Interface mutations in an antibody Fv designed against an Rrf2 family regulator

The starting design is an antibody Fv that sits across helices and adjoining loops of its target, an Rrf2 family transcriptional regulator from Campylobacterales. All complexes described here are computed models, and all binding outcomes are predictions drawn from them rather than measurements.

Target sequence: MHFSKTAEYAIRVLAYLHRYDTTSHSVNVLHRELNLPYKYLTRLMTHLVKQGLVRSSRGREGGLSLAKSADEIRLCDILEAIGESLESSRCILGFESCDCANPCALHDQWAAPKELIGTMLTTTTLASLTDNRNIKI

Starting design: VH: EVQLVQSGAEVKKPGSSVKVSCKASGGTLSNDYISWVRQAPGQGLEWMGGIIPNVSFTNYAQKFQGRVTITADESTSTAYMELSSLRSEDTAVYYCARAYSPGTALKIWGQGTLVTVSS VL: NFMLTQPHSVSESPGKTVTISCTRSSGSKLSYYVYWYQQRPGSAPTTVIYRKNDRPSGVPDRFSGSIDSSSNSASLTISGLKTEDEADYYCQSIDPSGRYLVFGGGTKLTVL

Predicted complex (target, then binder):
Amino acid sequence: MHFSKTAEYAIRVLAYLHRYDTTSHSVNVLHRELNLPYKYLTRLMTHLVKQGLVRSSRGREGGLSLAKSADEIRLCDILEAIGESLESSRCILGFESCDCANPCALHDQWAAPKELIGTMLTTTTLASLTDNRNIKI
Amino acid sequence: EVQLVQSGAEVKKPGSSVKVSCKASGGTLSNDYISWVRQAPGQGLEWMGGIIPNVSFTNYAQKFQGRVTITADESTSTAYMELSSLRSEDTAVYYCARAYSPGTALKIWGQGTLVTVSS
Amino acid sequence: NFMLTQPHSVSESPGKTVTISCTRSSGSKLSYYVYWYQQRPGSAPTTVIYRKNDRPSGVPDRFSGSIDSSSNSASLTISGLKTEDEADYYCQSIDPSGRYLVFGGGTKLTVL
Repeated sequence: MHFSKTAEYAIRVLAYLHRYDTTSHSVNVLHRELNLPYKYLTRLMTHLVKQGLVRSSRGREGGLSLAKSADEIRLCDILEAIGESLESSRCILGFESCDCANPCALHDQWAAPKELIGTMLTTTTLASLTDNRNIKI
Repeated sequence: EVQLVQSGAEVKKPGSSVKVSCKASGGTLSNDYISWVRQAPGQGLEWMGGIIPNVSFTNYAQKFQGRVTITADESTSTAYMELSSLRSEDTAVYYCARAYSPGTALKIWGQGTLVTVSS
Repeated sequence: NFMLTQPHSVSESPGKTVTISCTRSSGSKLSYYVYWYQQRPGSAPTTVIYRKNDRPSGVPDRFSGSIDSSSNSASLTISGLKTEDEADYYCQSIDPSGRYLVFGGGTKLTVL
């Protein structure tokens, strides 16, 4: 079990923009430094700008930077911005709906793990994620 | 934008409990961290604990573990701090404050609730 | 557990500059973000610096913050001191587990 490619790229790009927050960055720089597909990054950055997580500025000193402080961007905020919030995800077994009135075979067993994941996504900020400079992004 | 409005001042006897409320107006408690901080007369700020209501997360300062219980009612957008086994040393102004996440800035503060513990 | 140490009091004349320190006692490095609060007598605290050097709306640019990793400390600097700056100032950081708040002991600023 792991993040989607979109979630992975969003988290890594935002972490990079925070770690190197003294300058704005072009999509080309992000592509090279993070080894992420250029065309995908262009679309993702456009979307993150629309969602208010990234600021795009024009001109000689323009580029991409964070639109919000890293301590005001939680992991759950990133997932919601890309349409992949834990609450909007499908049942762990892939059914369209799964709740107390219409449970799947794993509904009860998934409840506690889902709550722990929700807690991690809500208590982890971009700032806390990148506070140690020795951690790769 | 969002304001935090606390319950009124209380006078309590040693050994009793107090429950201070903190209501969010102009918004909800939602995913935000609601922290409780107290200040004894002439003293500094002392963090007690906090809650993120919708994920059932709580944390407590070690000094208050076992005496403090922090809860929330999302339907009324109200957080509560209950301190038991009161002593005269617990006389203080009790603040609630809102942060985006644990360990980030306490950006919005309630007006404070004076709790006086006297025989 | 760690402590954040602040001077008990500082004083300076109007128009001058004061620096209030906030030093982590020992162990791990001070967090990348440190927050500063101003509290006037009889009032709730208000945030004057969050993160390294961000100011909330309405806080004048003469308030600034910095972090010095070599001394494991943060500083609040107030330039062009005004009598209205007379207040108690608290720093705040997070413990190494990322789940507990730690306040400094507070600094009383007097503007003479």

Residues are numbered sequentially along each chain, not by an antibody scheme, and binder residues are marked VH or VL. CDR-H3 occupies the middle of the interface. VH Y100 rests against target E72, R74 and D77, hydrogen bonding to the last two, and VH K107 forms a salt bridge with target E72. On one flank, VH I52, V55 and F57 of CDR-H2 cover target T119, T122 and T123. On the other, VL Y33, Y35 and R51 gather around target D71, while VL Y32 reaches target H18 and D131. Each variant is compared with the baseline, the best design up to that point.

(1) Were the binder to take on N to R at position 31 and G to D at position 103, both in VH, the predicted result would be weaker binding. In the baseline, the backbone of VH N31 hydrogen bonds to target R74, and VH G103 has no consistent partner. The variant cannot be placed reliably on the target, so its contacts do not show which mutation is responsible.

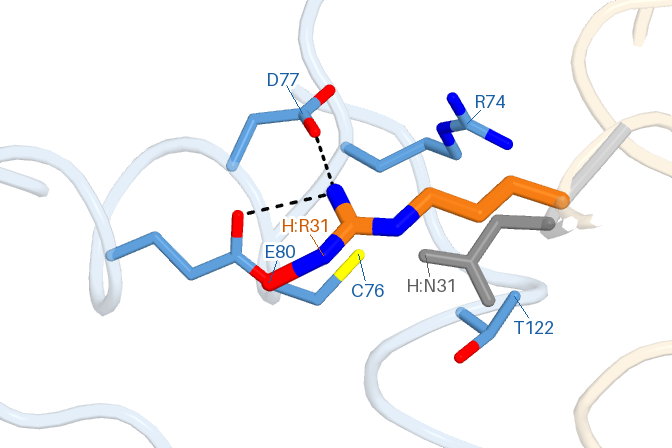
N to R at VH position 31 beside target R74, D77 and E80, with the old side chain in gray, the new one in orange and target residues in blue. The close-ups each come from a single predicted structure, whose polar contacts are dashed; some don't hold up in repeat predictions, and the text doesn't count them.

(2) Within CDR-H3, S to A at VH position 101 with G to D at VH position 103 weakens predicted binding. VH S101 lies against target R74 and hydrogen bonds to the backbone of target T123, a bond that an alanine side chain cannot make. Again no dependable complex emerges. Suspicion falls on the aspartate shared with variant 1, which may restrict the loop or bring negative charge too near target D71 and E72.

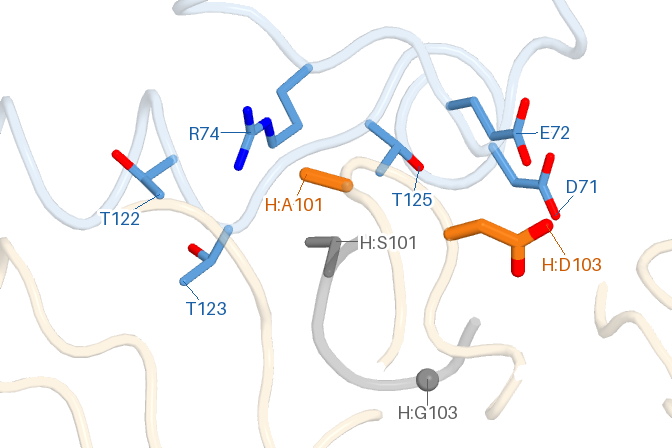
S to A at VH position 101 and G to D at VH position 103, overlaid on the baseline pose near target D71, E72, R74 and T123.

(3) Provided R to Y at position 51 and D to E at position 54 are present in VL, the binder's modelled hold on the target stays about the same. VL R51 has a salt bridge to target D71 and a hydrogen bond to target S69. The tyrosine instead hydrogen bonds to target H18 and lies against H18, A70, D71 and A127. VL E54 bonds to target S69, which the shorter aspartate only grazes. Elsewhere, VH D32 gains a salt bridge to target R74, but VH Y100 loses its packing against target R74 and D77 and its bond to D77. Gains and losses appear to cancel, and the baseline is unchanged.

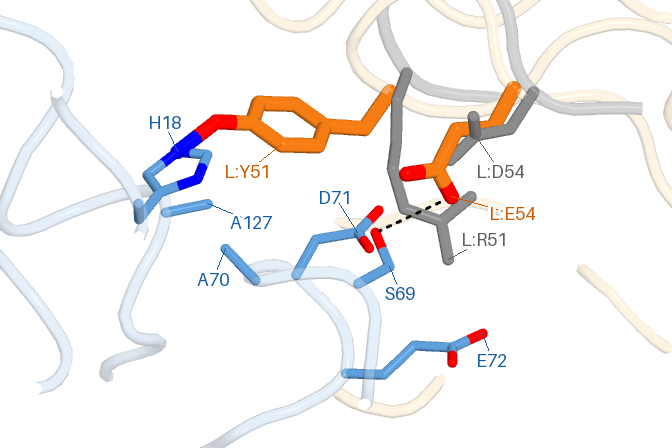
R to Y at VL position 51 and D to E at VL position 54, with target H18, S69, A70, D71 and A127.

(4) Under S to A at VH position 101 and P to Y at VL position 96, predicted binding is improved. VH A101 gives up the bond to target T123 but stays against target R74. Whereas VL P96 makes no lasting contact, the larger tyrosine extends from CDR-L3 over target A127, S128 and D131. Hydrogen bonds also appear from VH N31 to target R74 and from VL R99 to target T123. Aromatic packing on the helix is a plausible source of the gain, although neither mutation is tested alone. Both enter the baseline.

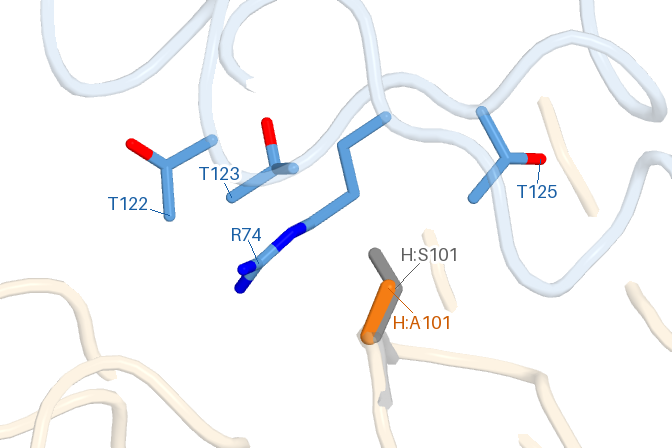
S to A at VH position 101, with target R74, T122, T123 and T125.

(5) For F to Y at position 57 with G to D at position 103, both in VH, the prediction is strongly unfavorable. VH F57 covers target T119 and T123, whose methyl groups suit a nonpolar ring. The variant has no well-defined pose. Tyrosine preserves the ring, so the recurring aspartate is the likelier cause, though a cost from the added hydroxyl cannot be excluded.

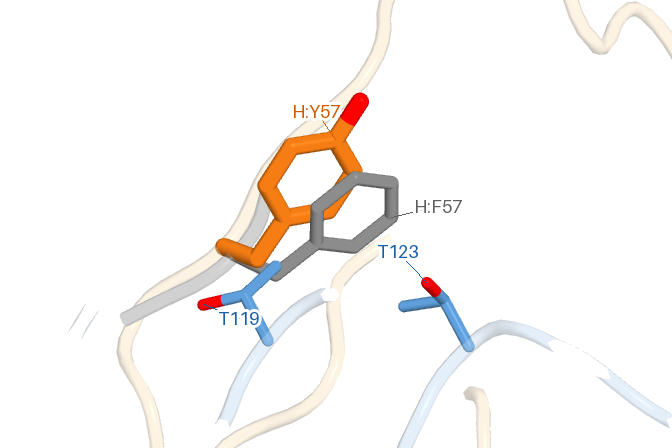
F to Y at VH position 57, overlaid on the baseline pose beside target T119 and T123.

(6) Were VH to take on G to D at position 103 and T to S at position 104, the expected result would be a large loss of binding. VH T104 leans on target D71 in the baseline, and the variant's contacts cannot be assigned with confidence. Serine removes only a methyl group, whereas aspartate adds an acid to a segment facing an acidic target loop, which seems the greater disturbance.

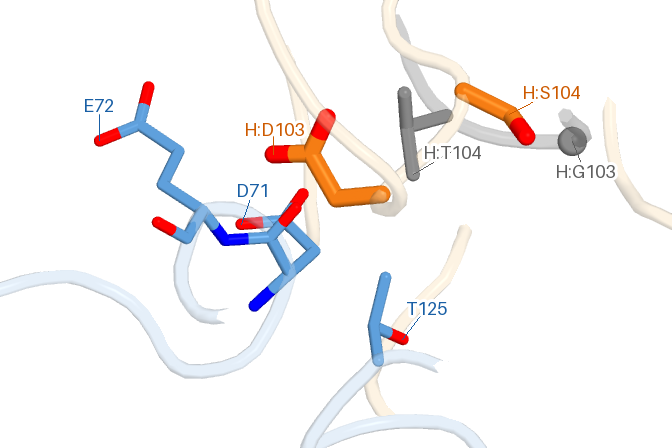
G to D at VH position 103 and T to S at VH position 104, overlaid on the baseline pose near target D71, E72 and T125.

(7) Across CDR-H1 and CDR-H3, D to Y at VH position 32 with A to W at VH position 101 greatly weakens predicted binding. Both original residues border target R74, the aspartate marginally and the alanine closely. The model finds no convincing placement for the variant, perhaps because two large rings crowd that arginine.

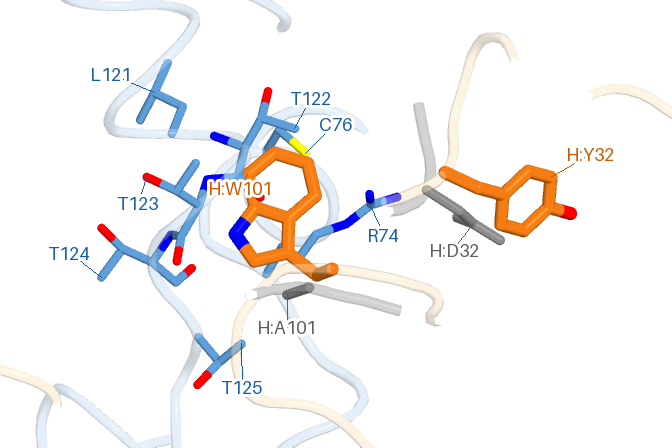
D to Y at VH position 32 and A to W at VH position 101, overlaid on the baseline pose near target R74, T122 and T123.

(8) Provided N to Q at position 31 and I to N at position 52 are present in VH, the binder's hold is predicted to loosen sharply. In the baseline, VH N31 hydrogen bonds to target R74 through both backbone and side chain, and VH I52 rests on target T122. The variant's pose is uncertain. The longer amide may misalign the side-chain bond, or asparagine may be a poor substitute for the nonpolar isoleucine.

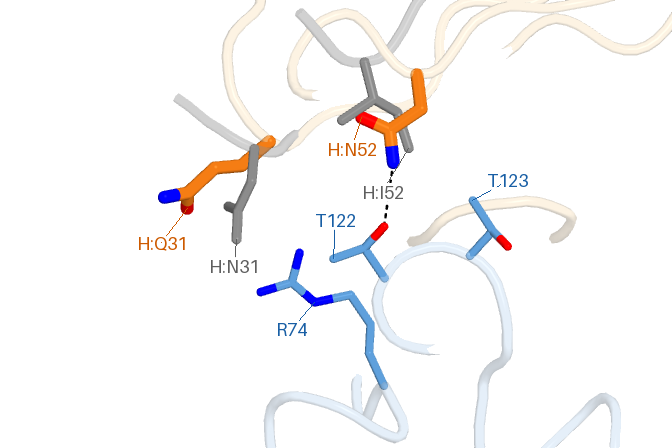
N to Q at VH position 31 and I to N at VH position 52, with target R74, T122 and T123.

(9) For F to H at position 57 with A to Y at position 101, both in VH, the computed effect is strongly unfavorable. Histidine offers target T119 and T123 a smaller, more polar ring, and tyrosine adds bulk beside target R74. No trustworthy complex is obtained. Together with variant 7, this suggests limited room at VH position 101, although each case includes another mutation.

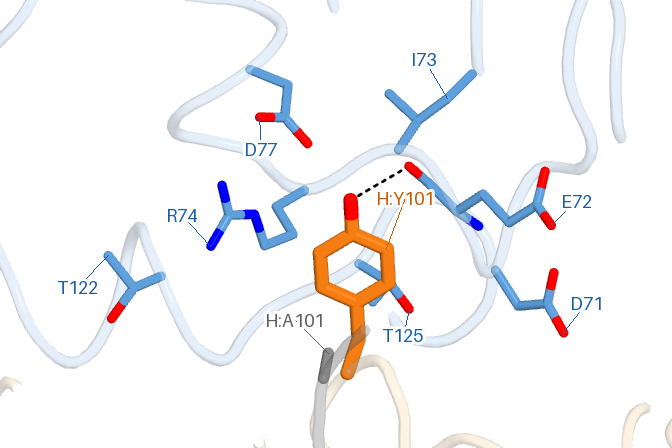
A to Y at VH position 101, with target E72, R74, D77 and T122.

(10) Were the binder to take on Y to W at VH position 100 and Y to H at VL position 96, predicted binding would decline. VH W100 retains the packing against target E72 and R74 and the bond to D77, and shows backbone-mediated bonds with E72 and R74. VL H96, however, no longer holds onto target A127, S128 and D131, and VH N31 loses its side-chain bond to target R74. Since the tryptophan remains well engaged, the lost VL tyrosine packing is a reasonable explanation.

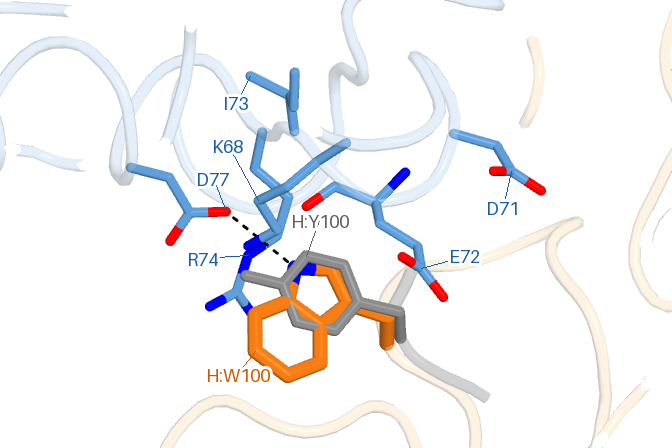
Y to W at VH position 100, with target E72, R74 and D77.

(11) In VH, N to Y at position 31 with A to E at position 101 greatly weakens modelled binding. Both baseline residues contact target R74. Glutamate might be expected to pair with that arginine, yet the variant settles into no reliable pose. A long charged side chain may not fit where alanine does, and the tyrosine also removes a hydrogen-bonding amide.

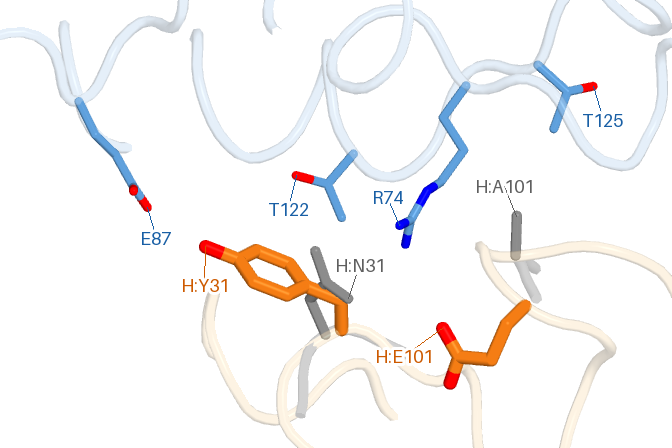
N to Y at VH position 31 and A to E at VH position 101, overlaid on the baseline pose near target R74, E87 and T122.

(12) Provided S to T at position 31 and Y to K at position 35 are present in VL, the predicted hold loosens markedly. VL S31 hydrogen bonds to target D131, and VL Y35 to target D71. The variant's placement is too uncertain to give new contacts. Lysine complements the charge of target D71 but may not replace the support of a rigid ring, and the branched threonine may disturb the other bond.

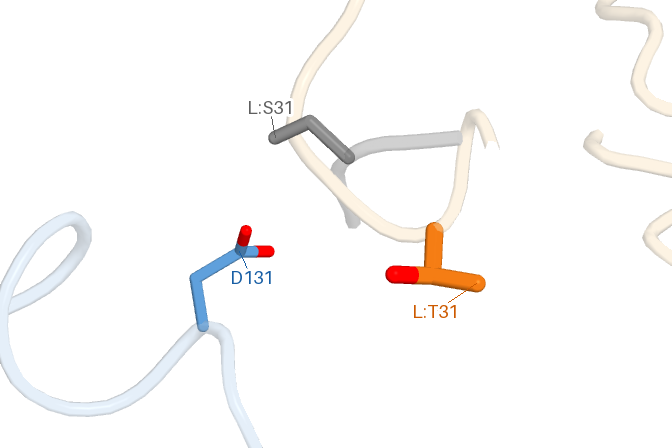
S to T at VL position 31, with target D131.

(13) Under N to R at position 31 and T to S at position 104, both in VH, predicted binding is improved. VH R31 keeps the backbone bond to target R74 and loses the side-chain one, but reaches target E80 to form a salt bridge. Its closeness to the like-charged target R74 is apparently tolerated. VH S104 exchanges packing against target D71 for a hydrogen bond to its backbone, and VL R51 gains a salt bridge to target D21. Either mutation may contribute, and both join the baseline. Each fares poorly alongside VH D103 (variants 1 and 6), which further implicates that aspartate.

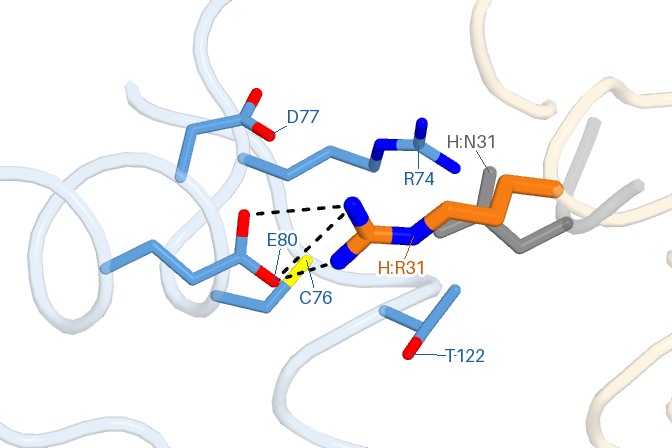
N to R at VH position 31, with target R74, D77 and E80.

(14) For G to D at VH position 103 with R to N at VL position 99, the prediction is strongly unfavorable. In the baseline, VH G103 just brushes target D71, and VL R99 hydrogen bonds to target T124 and the backbone of T123. Like the earlier designs carrying VH D103, this one lacks a credible pose. That is consistent with repulsion from target D71 or a need for glycine's flexibility, though the VL mutation may add to the loss.

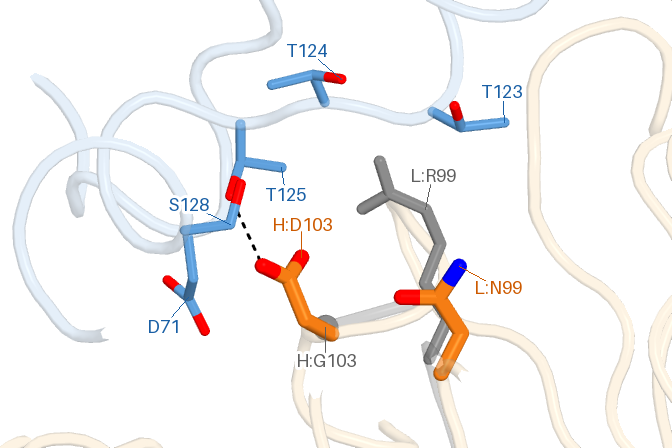
G to D at VH position 103 and R to N at VL position 99, with target D71, T123 and T124.

(15) Were the binder to take on D to L at VH position 32 and R to Q at VL position 99, the predicted result would be an improvement in binding. VH D32 only skims target R74, and the leucine has no persistent contact. VL Q99 gives up the arginine's bonds to target T123 and T124, keeping just a glancing contact with T123. The contacts do not explain the gain. Both mutations are retained.

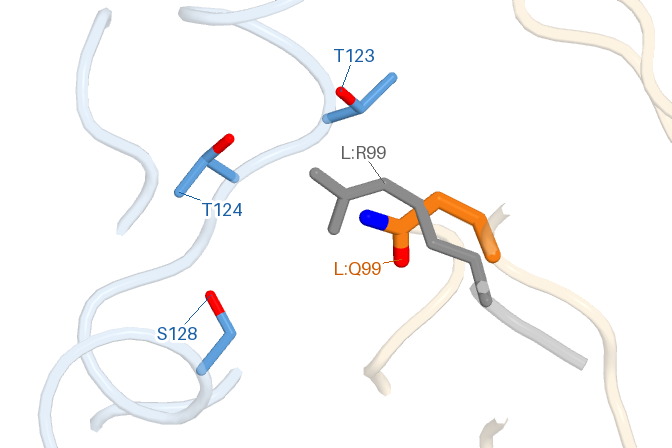
R to Q at VL position 99, with target T123, T124 and S128.

Variant 15 is the best design overall, carrying VH R31, L32, A101 and S104 with VL Y96 and Q99. It is predicted to bind far better than the starting design, and its interface is modelled with moderate confidence.

Final design: VH: EVQLVQSGAEVKKPGSSVKVSCKASGGTLSRLYISWVRQAPGQGLEWMGGIIPNVSFTNYAQKFQGRVTITADESTSTAYMELSSLRSEDTAVYYCARAYAPGSALKIWGQGTLVTVSS VL: NFMLTQPHSVSESPGKTVTISCTRSSGSKLSYYVYWYQQRPGSAPTTVIYRKNDRPSGVPDRFSGSIDSSSNSASLTISGLKTEDEADYYCQSIDYSGQYLVFGGGTKLTVL

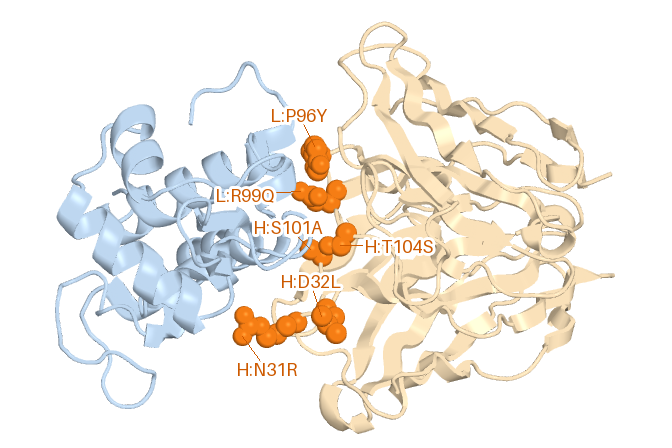
The whole final complex, with the target in pale blue, the binder in pale orange and side chains that differ from the start as orange spheres.

Because the mutations come in pairs, preferences at single positions remain inferences. At the center, the predictions favor an aromatic, hydrogen-bonding residue at VH position 100 against target E72, R74 and D77, with small neighbors: alanine at 101, glycine at 103 and serine at 104. Basic side chains at VH positions 31 and 107 complement target E80 and E72. Nonpolar VH I52, V55 and F57 cover the threonine patch. On the opposite flank, VL Y33 and Y35 engage target D71, VL Y33 also meets target H18, VL S31 and the backbone of VL Y32 bond to target D131, and a tyrosine at VL position 96 covers target S128 and D131. VH L32 and VL Q99 are favored together, for no evident contact reason.

The predictions most consistently disfavor aspartate at VH position 103, followed by bulky or acidic residues at VH position 101. On thinner evidence, they also disfavor more polar residues at VH positions 52 and 57, lysine at VL position 35 and histidine at VL position 96.